# Designing a minibinder for a lipocalin-like protein

The target is a lipocalin-like protein from Enterovirga, or possibly one domain of it.

Target sequence: MANHDLADHDLTGIWQGLYSYEGIGPHVGFTATLLETGGALYGMTHEREPWAGSSDLEASLSGLRSGQAVVFTKAYSVQDEAHPPIAYDGTVSADGTEIEGTWMLSTLHRETMSGRFLMSRPERRAVERERALAERR

Starting binder: SEEAVKEIEEGIAKLKELLKKADDEDKSDIYFLLNYAYNLKEQVKESGEPPEKQVEKFKRFLNKIKEAVN

In silico complex, binder last:
């Protein structure tokens, strides 16, 4: 049994993310900061708002983790919380470096939007090596 | 494909106009549709072929928002 330090699957930290719309190839990049405590997940995301130039679009995350499964909602905070929450349903990879799954929302006009997402972070060994290099500087 | 990009750009411009007068509930839908439209436009520019179902979804949603905001 090859047991890496990431067997704990603590999701706390900084993640790089991508999401896309069903049937549309381009991905939207975001960063996420997660906090995992007692099976609960909290966090924030940042992405660029394409229609507003360089403005950041912020969202909050809130949900649950059970084993490798994560279920959370994403709620944008732009323009005074008018945005409906977006449901995310994902799976944490065995080494704890990826979360992958689907997202969905229903609009007020009975249209649905959905797609996929991927969140990733470097392996623990890569992070430890980078830290060691930075200490030599 | 240039024709599809122009249609999407016209829809984006219309959404930005409606955003100025929409109530909070409709603003939320406009923001989502704007994000969808920018990604759809990028797809059409890169592939040269519009994804037919997604373009129809954009048009349908845009029309619903036009009716709701006016």
């Amino acid at each position: 049994m090859a047991n890496h330090d990431l067997a704990d699957h603590d999701l706390t930290g900084i993640w790089q993310g991508l999401y896309s719309y069903e049937g549309i190839g381009p991905h939207v990049g975001f960063t996420a900061t997660l906090l995992e405590t007692g099976g609960a997940l909290y966090g924030m995301t940042h992405e660029r708002e394409p229609w507003a130039g360089s403005s950041d679009l912020e969202a909050s995350l809130s949900g649950l983790r059970s084993g490798q499964a994560v279920v959370f909602t994403k709620a944008y905070s732009v323009q005074d919380e008018a945005h409906p929450p977006i449901a995310y349903d994902g799976t944490v990879s065995a080494d704890g470096t990826e979360i992958e799954g689907t997202w969905m929302l229903s609009t007020l006009h009975r249209e649905t939007m959905s797609g996929r997402f991927l969140m990733s972070r470097p392996e623990r060994r890569a992070v430890e090596r980078e830290r060691a290099l930075a200490e030599r500087r | 494909s240039e024709e599809a990009v122009k249609e999407i750009e016209e829809g984006i411009a219309k959404l930005k106009e409606l955003l100025k007068k929409a109530d909070d509930e409709d603003k939320s839908d406009i923001y989502f549709l704007l994000n969808y439209a920018y990604n759809l436009k990028e797809q059409v520019k890169e592939s040269g072929e519009p994804p037919e179902k997604q373009v129809e979804k954009f048009k349908r949603f845009l029309n619903k928002i036009k009716e709701a905001v006016n």

Nothing here rests on a binding experiment, and every structure and outcome is a computed prediction.

1. What happens when the binder's Leu34 is swapped to Asp? The mutant is predicted to bind far more weakly than the starting design, which remains the template, the best design so far and the base for each new mutant. Leu34, on helix 2, rests against the target's Trp51, while with Asp no reliable bound arrangement emerges. A short, charged side chain probably makes a poor partner for that broad aromatic ring.

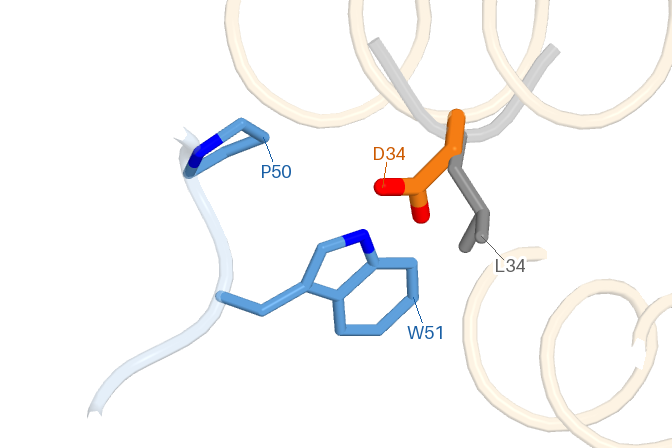
Leu34 to Asp beside the target's Pro50 and Trp51, with the old side chain gray, the new one orange and target residues blue. Here and below, any dashes link polar atoms that lie close in one sampled model; only those that persist from model to model count as bonds in the text.

2. How does Lys57 to Gln, on the binder's helix 3, fare? The calculation strongly disfavors it. Lys57 hydrogen-bonds to the backbone of the target's Thr112, and the mutant cannot be placed on the target with confidence. Gln can also donate hydrogen bonds, so the reach or positive charge of Lys may be what matters.

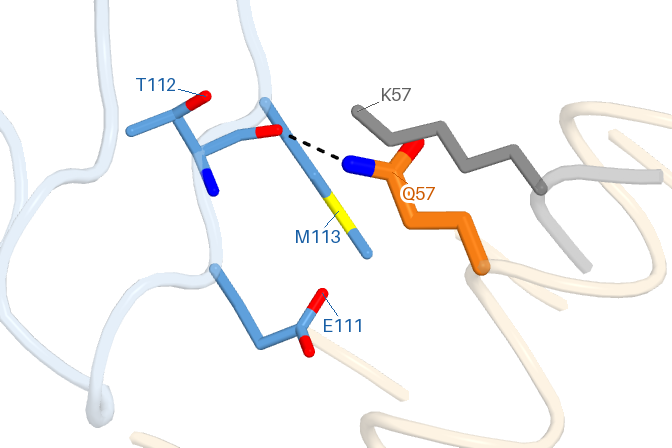
Lys57 to Gln near the target's Glu111, Thr112 and Met113.

3. What comes of changing the binder's Phe61 to Leu? This swap is predicted to weaken binding and is dropped. From helix 3, Phe61 lies against the target's Thr107, His109, Glu111 and Met113. Leu keeps the last two and adds Leu108, but gives up Thr107 and His109, and the binder's Asp26 also loses its hydrogen bond to His109. The wide ring seems to span this patch better than a smaller, branched chain.

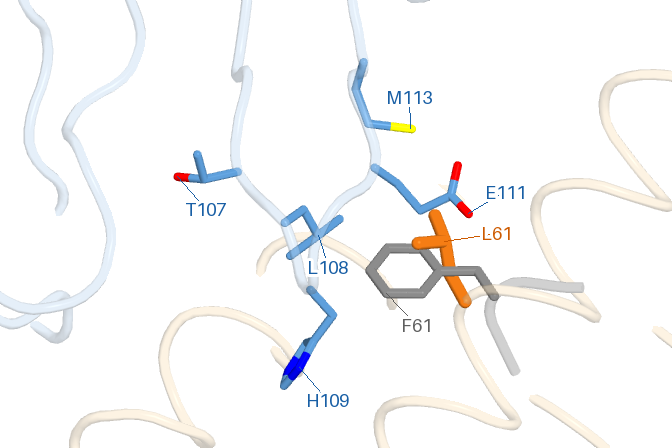
Phe61 to Leu among the target's Thr107, Leu108, His109, Glu111 and Met113.

4. What if the binder takes Asp29 to Val, Leu33 to His and Pro51 to Gly together? The set is predicted to be very harmful, leaving no convincing complex. Asp29, on helix 2, hydrogen-bonds to the target's His109 and Leu108 backbone, which a Val side chain cannot do. The binder's Leu33 and loop residue Pro51 only graze the target. Losing Asp29 is a plausible cause, though the swaps cannot be judged separately.

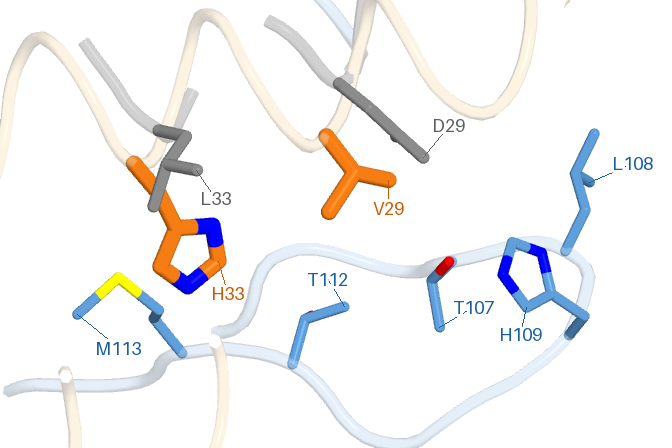
Asp29 to Val and Leu33 to His, with the target's Thr107, Leu108, His109 and Met113.

5. Does Tyr31 to Lys, on the binder's helix 2, make a difference? It is predicted to be helpful, and this mutant becomes the template. Tyr31 leans on the target's Trp51 and His83, whereas Lys stays against Trp51 and hydrogen-bonds to Gln79. The binder's Leu19 now meets Trp51 too, and its Asn35 trades packing on that ring for a hydrogen bond. Lys may suit this spot by offering both a nonpolar stem and a polar tip.

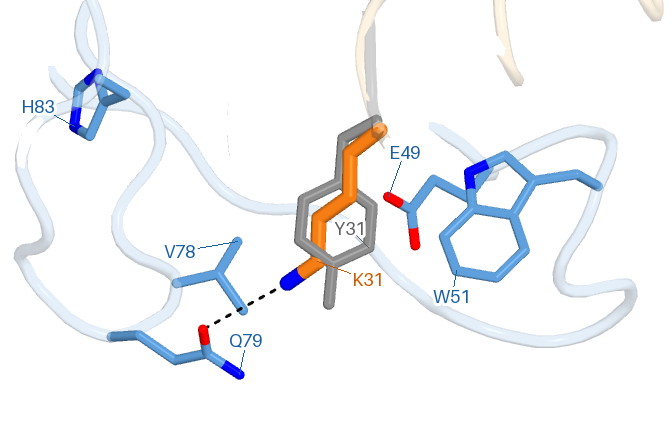
Tyr31 to Lys with the target's Trp51, Gln79 and His83.

6. How does the binder respond to Leu19 to Ala, Asn39 to Tyr and Pro51 to Phe? Predicted binding falls sharply, and the template is unchanged. Leu19, on helix 1, touches the target's Trp51, and Asn39, on helix 2, sits against its Tyr21. Ala may be too short or the new rings too bulky, but without a dependable model of the complex, the cause stays open.

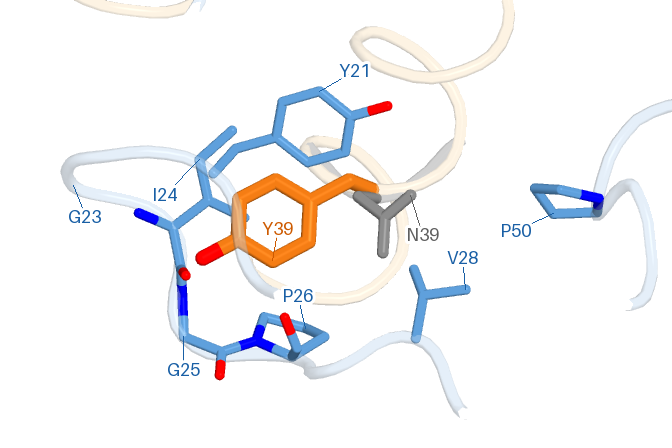
Asn39 to Tyr, laid onto the template's pose, near the target's Tyr21, Pro26, Val28 and Pro50.

7. What follows from Leu19 to Phe, Asp29 to Arg and Glu42 to Ala in the binder? This mutant is heavily disfavored by the calculation and finds no clear seat on the target. In the template, these positions meet the target's Trp51, its Thr107 to His109 stretch and its Pro26, respectively. Arg cannot accept hydrogen bonds as Asp does, which could explain the loss, although the other swaps may contribute.

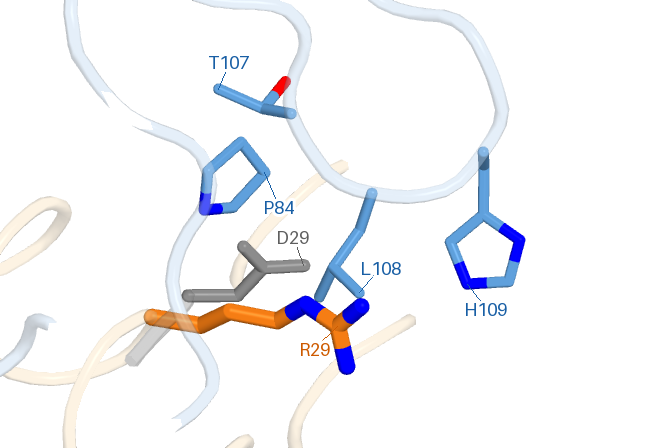
Asp29 to Arg beside the target's Pro84, Thr107, Leu108 and His109.

8. What does Gln43 to His do on the binder's helix 2? It is predicted to strengthen binding and is carried forward. Like Gln, His hydrogen-bonds to the backbone of the target's Gly25 and touches Pro26, but it also reaches Ile24. The ring appears to add packing against this loop while preserving the polar link, and the design improves even though the binder's Asp29 loses some contact elsewhere.

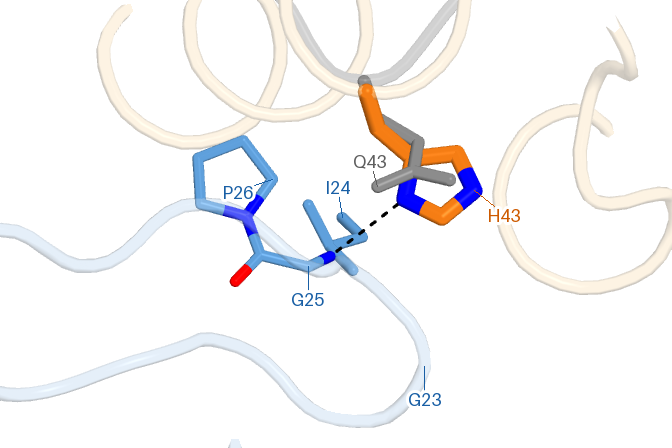
Gln43 to His at the target's Gly23, Ile24, Gly25 and Pro26.

9. How do Phe32 to Ile, Asn35 to Ser and Asn39 to Leu work together on the binder's helix 2? The calculation favors them, and all three enter the template. Phe32 contacts the target's Tyr76, Ile86, Leu105 and Met113, while Ile keeps Met113 and turns to His83 and Pro84. Ser35 touches the target's Pro50 in place of the hydrogen bond to Trp51. Leu39 retains the target's Tyr21 and adds Val28 and Pro50, a largely nonpolar patch that probably suits Leu better than Asn. Still, the gain belongs to the set.

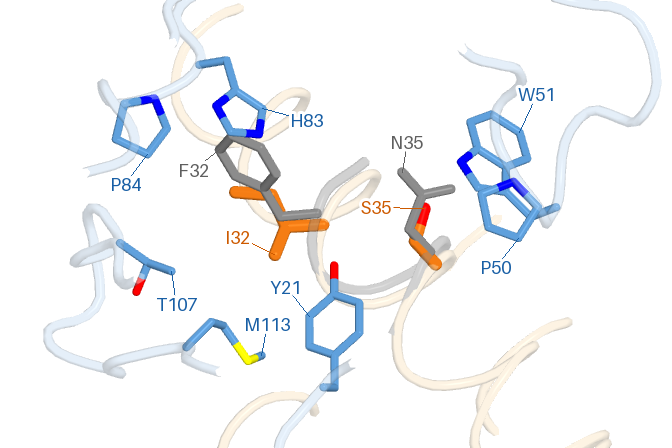
Phe32 to Ile and Asn35 to Ser, with the target's Pro50, Trp51, His83, Pro84 and Met113.

10. Where do Asp24 to Lys, Glu25 to Thr and Leu39 to Met leave the binder? The combination is predicted to be harmless but no better, so the template stands. Lys24 stays at the fringe, and Thr25 settles against the target's Leu108. Met39 keeps the partners of Leu and extends to the target's Pro26 and His27. Touching more residues does not necessarily improve a design.

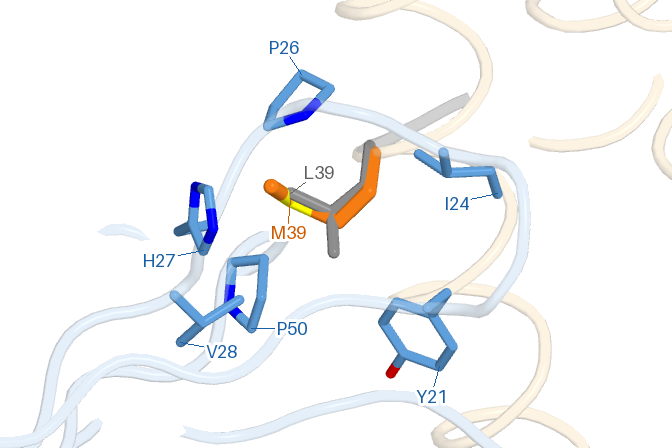
Leu39 to Met among the target's Tyr21, Pro26, His27, Val28 and Pro50.

11. What is the effect of Tyr36 to Met on the binder's helix 2? The swap is predicted to be harmful and is set aside. Both side chains lie against the target's Tyr21, Ile24 and Met113, so the contacts say little about why. A rigid ring may fill this space better than a flexible chain. The binder's Lys57 also loses a salt bridge to the target's Glu111.

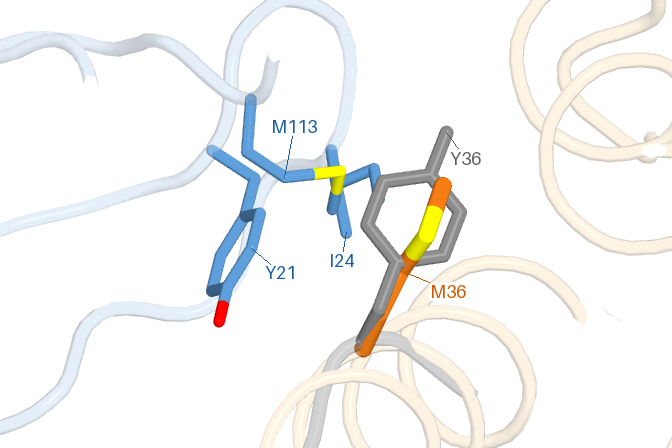
Tyr36 to Met beside the target's Tyr21, Ile24 and Met113.

12. Does it matter if Lys64, on the binder's helix 3, changes to Arg? Predicted binding is about the same, and Lys stays. Arg preserves the salt bridge to the target's Glu111 and the hydrogen bond to its His109 backbone. It adds a bond to the backbone of the target's Arg110 but brings two positive charges close, effects that may cancel. The Lys57 salt bridge disappears here too, so that loss alone is unlikely to explain the previous result.

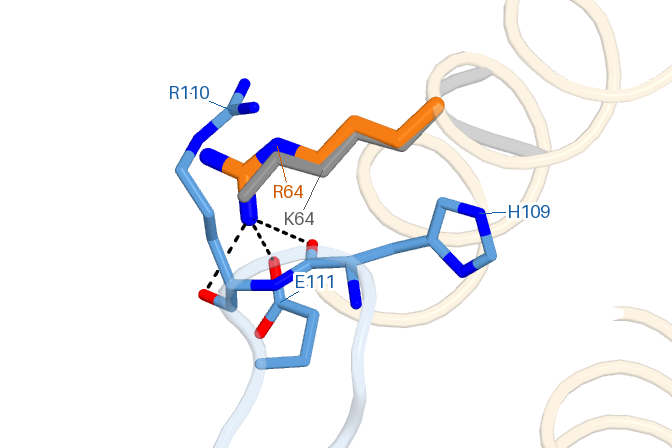
Lys64 to Arg with the target's His109, Arg110 and Glu111.

13. What about His43 to Lys in the binder? This swap is predicted to weaken binding greatly, so His is retained. His43 fits against the target's Ile24, Gly25 and Pro26, whereas the mutant yields no trustworthy complex. Since Gln also serves here, the loop may prefer a neutral polar group to a long, charged one.

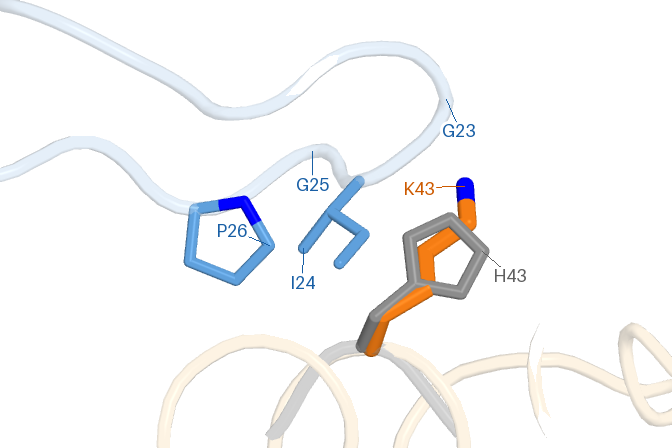
His43 to Lys, laid onto the template's pose, by the target's Ile24, Gly25 and Pro26.

14. How does the binder's Ile32 to Met compare with the template? The calculation has no real preference, and Ile remains. Met keeps the target's Met113 but exchanges His83 and Pro84 for Leu105 and Thr107. This position seems to offer a nonpolar side chain more than one way to fit.

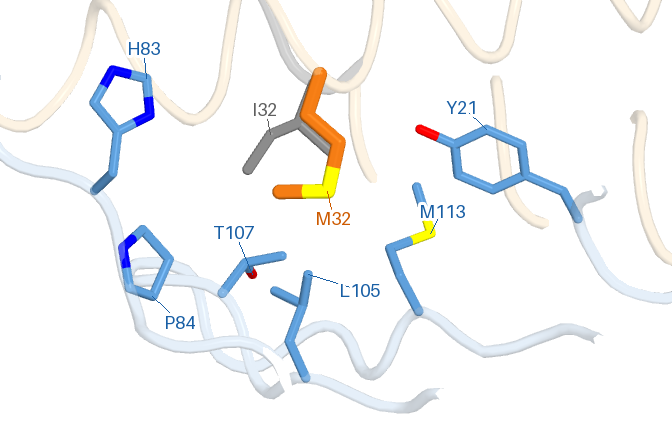
Ile32 to Met among the target's His83, Pro84, Leu105, Thr107 and Met113.

15. What does the binder's Asp24 to Lys do by itself? It is predicted to be harmless, with no gain to carry forward. Early in helix 2, Asp24 only brushes the target's Ala82, and Lys merely skims Glu81 and Ala82. Reversing the charge probably matters little so far out on the rim.

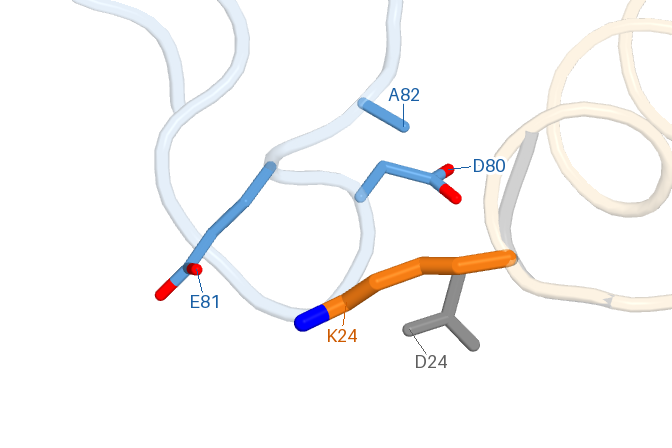
Asp24 to Lys near the target's Asp80, Glu81 and Ala82.

16. What results from combining Leu19 to Phe, Glu42 to Val and Phe61 to Val in the binder? The mutant is disfavored by the calculation and is not kept. Phe19 loses the contact Leu makes with the target's Trp51, while Val42 still touches its Pro26. Val61 holds only the target's Glu111, letting go of Thr107, His109 and Met113. That echoes the cost of Leu at position 61, though the other swaps may share the blame.

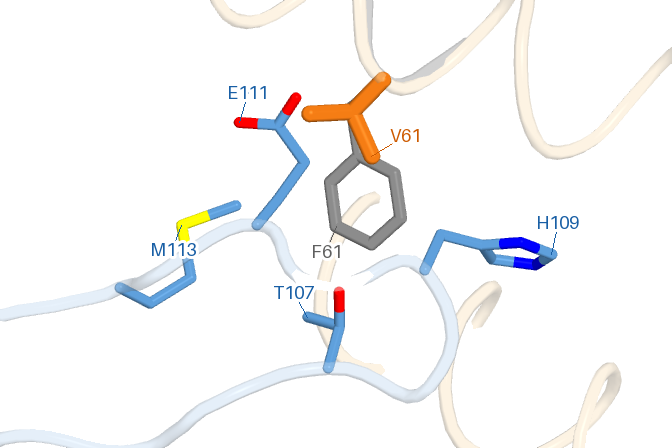
Phe61 to Val with the target's Thr107, His109, Glu111 and Met113.

17. How does the binder fare with Leu34 to Gln, Glu42 to Asp and Lys64 to Phe? Together they are predicted to be very harmful, and the template holds. Gln34 and Asp42 scarcely reach the target's Trp51 and Pro26, where their predecessors rest. Phe64 still touches the target's His109 but forfeits the backbone hydrogen bond and the salt bridge to Glu111. The binder shifts, and its Leu19 leaves Trp51, suggesting that several footholds loosen at once.

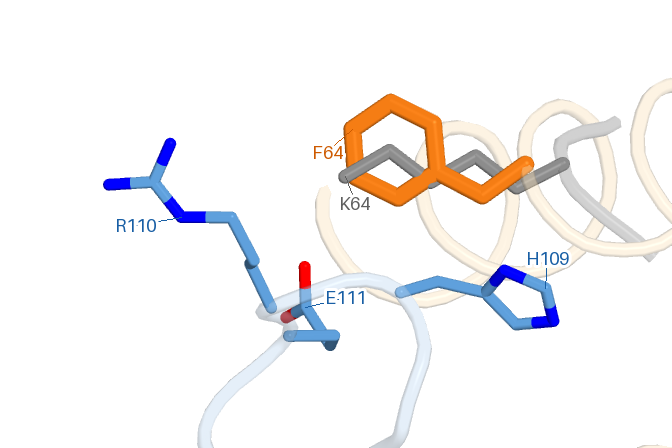
Lys64 to Phe beside the target's His109, Arg110 and Glu111.

The best design is mutant 9, which carries Tyr31 to Lys, Phe32 to Ile, Asn35 to Ser, Asn39 to Leu and Gln43 to His. The calculation favors it over the start by a wide margin and models its interface with confidence.

Final binder: SEEAVKEIEEGIAKLKELLKKADDEDKSDIKILLSYAYLLKEHVKESGEPPEKQVEKFKRFLNKIKEAVN

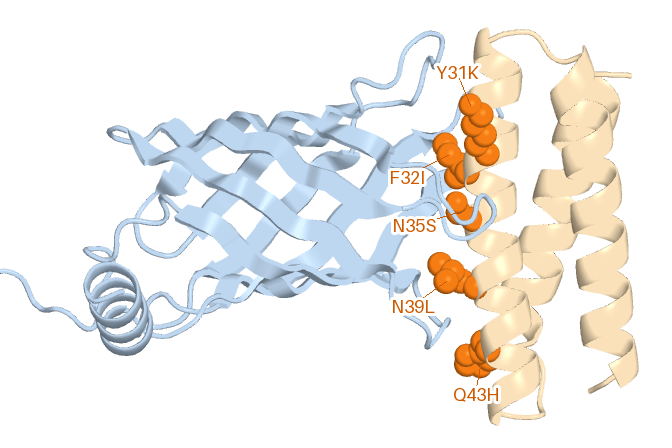
The whole final complex, with the target pale blue, the binder pale orange and side chains that differ from the start as orange spheres.

The predictions favor a binder whose helix 2 presents a largely nonpolar face. Leu34 and Tyr38 cover the target's Trp51, joined by Lys31 and, from helix 1, Leu19. Aromatic Tyr36 lies across the target's Tyr21, Ile24 and Met113. Binder position 32 accepts Ile or Met, and position 39 carries Leu, with Met tolerated in the combination tried.

Around that face, the predictions favor specific polar links: the binder's Asp29 bonding to the target's Leu108 and His109, and its His43 bonding to the Gly25 backbone. On helix 3, they favor the full ring of Phe61, flanked by Lys57 and by Lys or Arg at position 64, whose positive charges face the target's Glu111.

The single swaps to avoid in the binder are Asp at 34, Gln at 57 and Lys at 43, and, less severely, those that remove the rings at 36 and 61. Combinations that replace Asp29, or put Tyr at 39 or Phe at 64, are also strongly disfavored, though no single swap among them is isolated. Reversing the charge at position 24 is predicted to change little.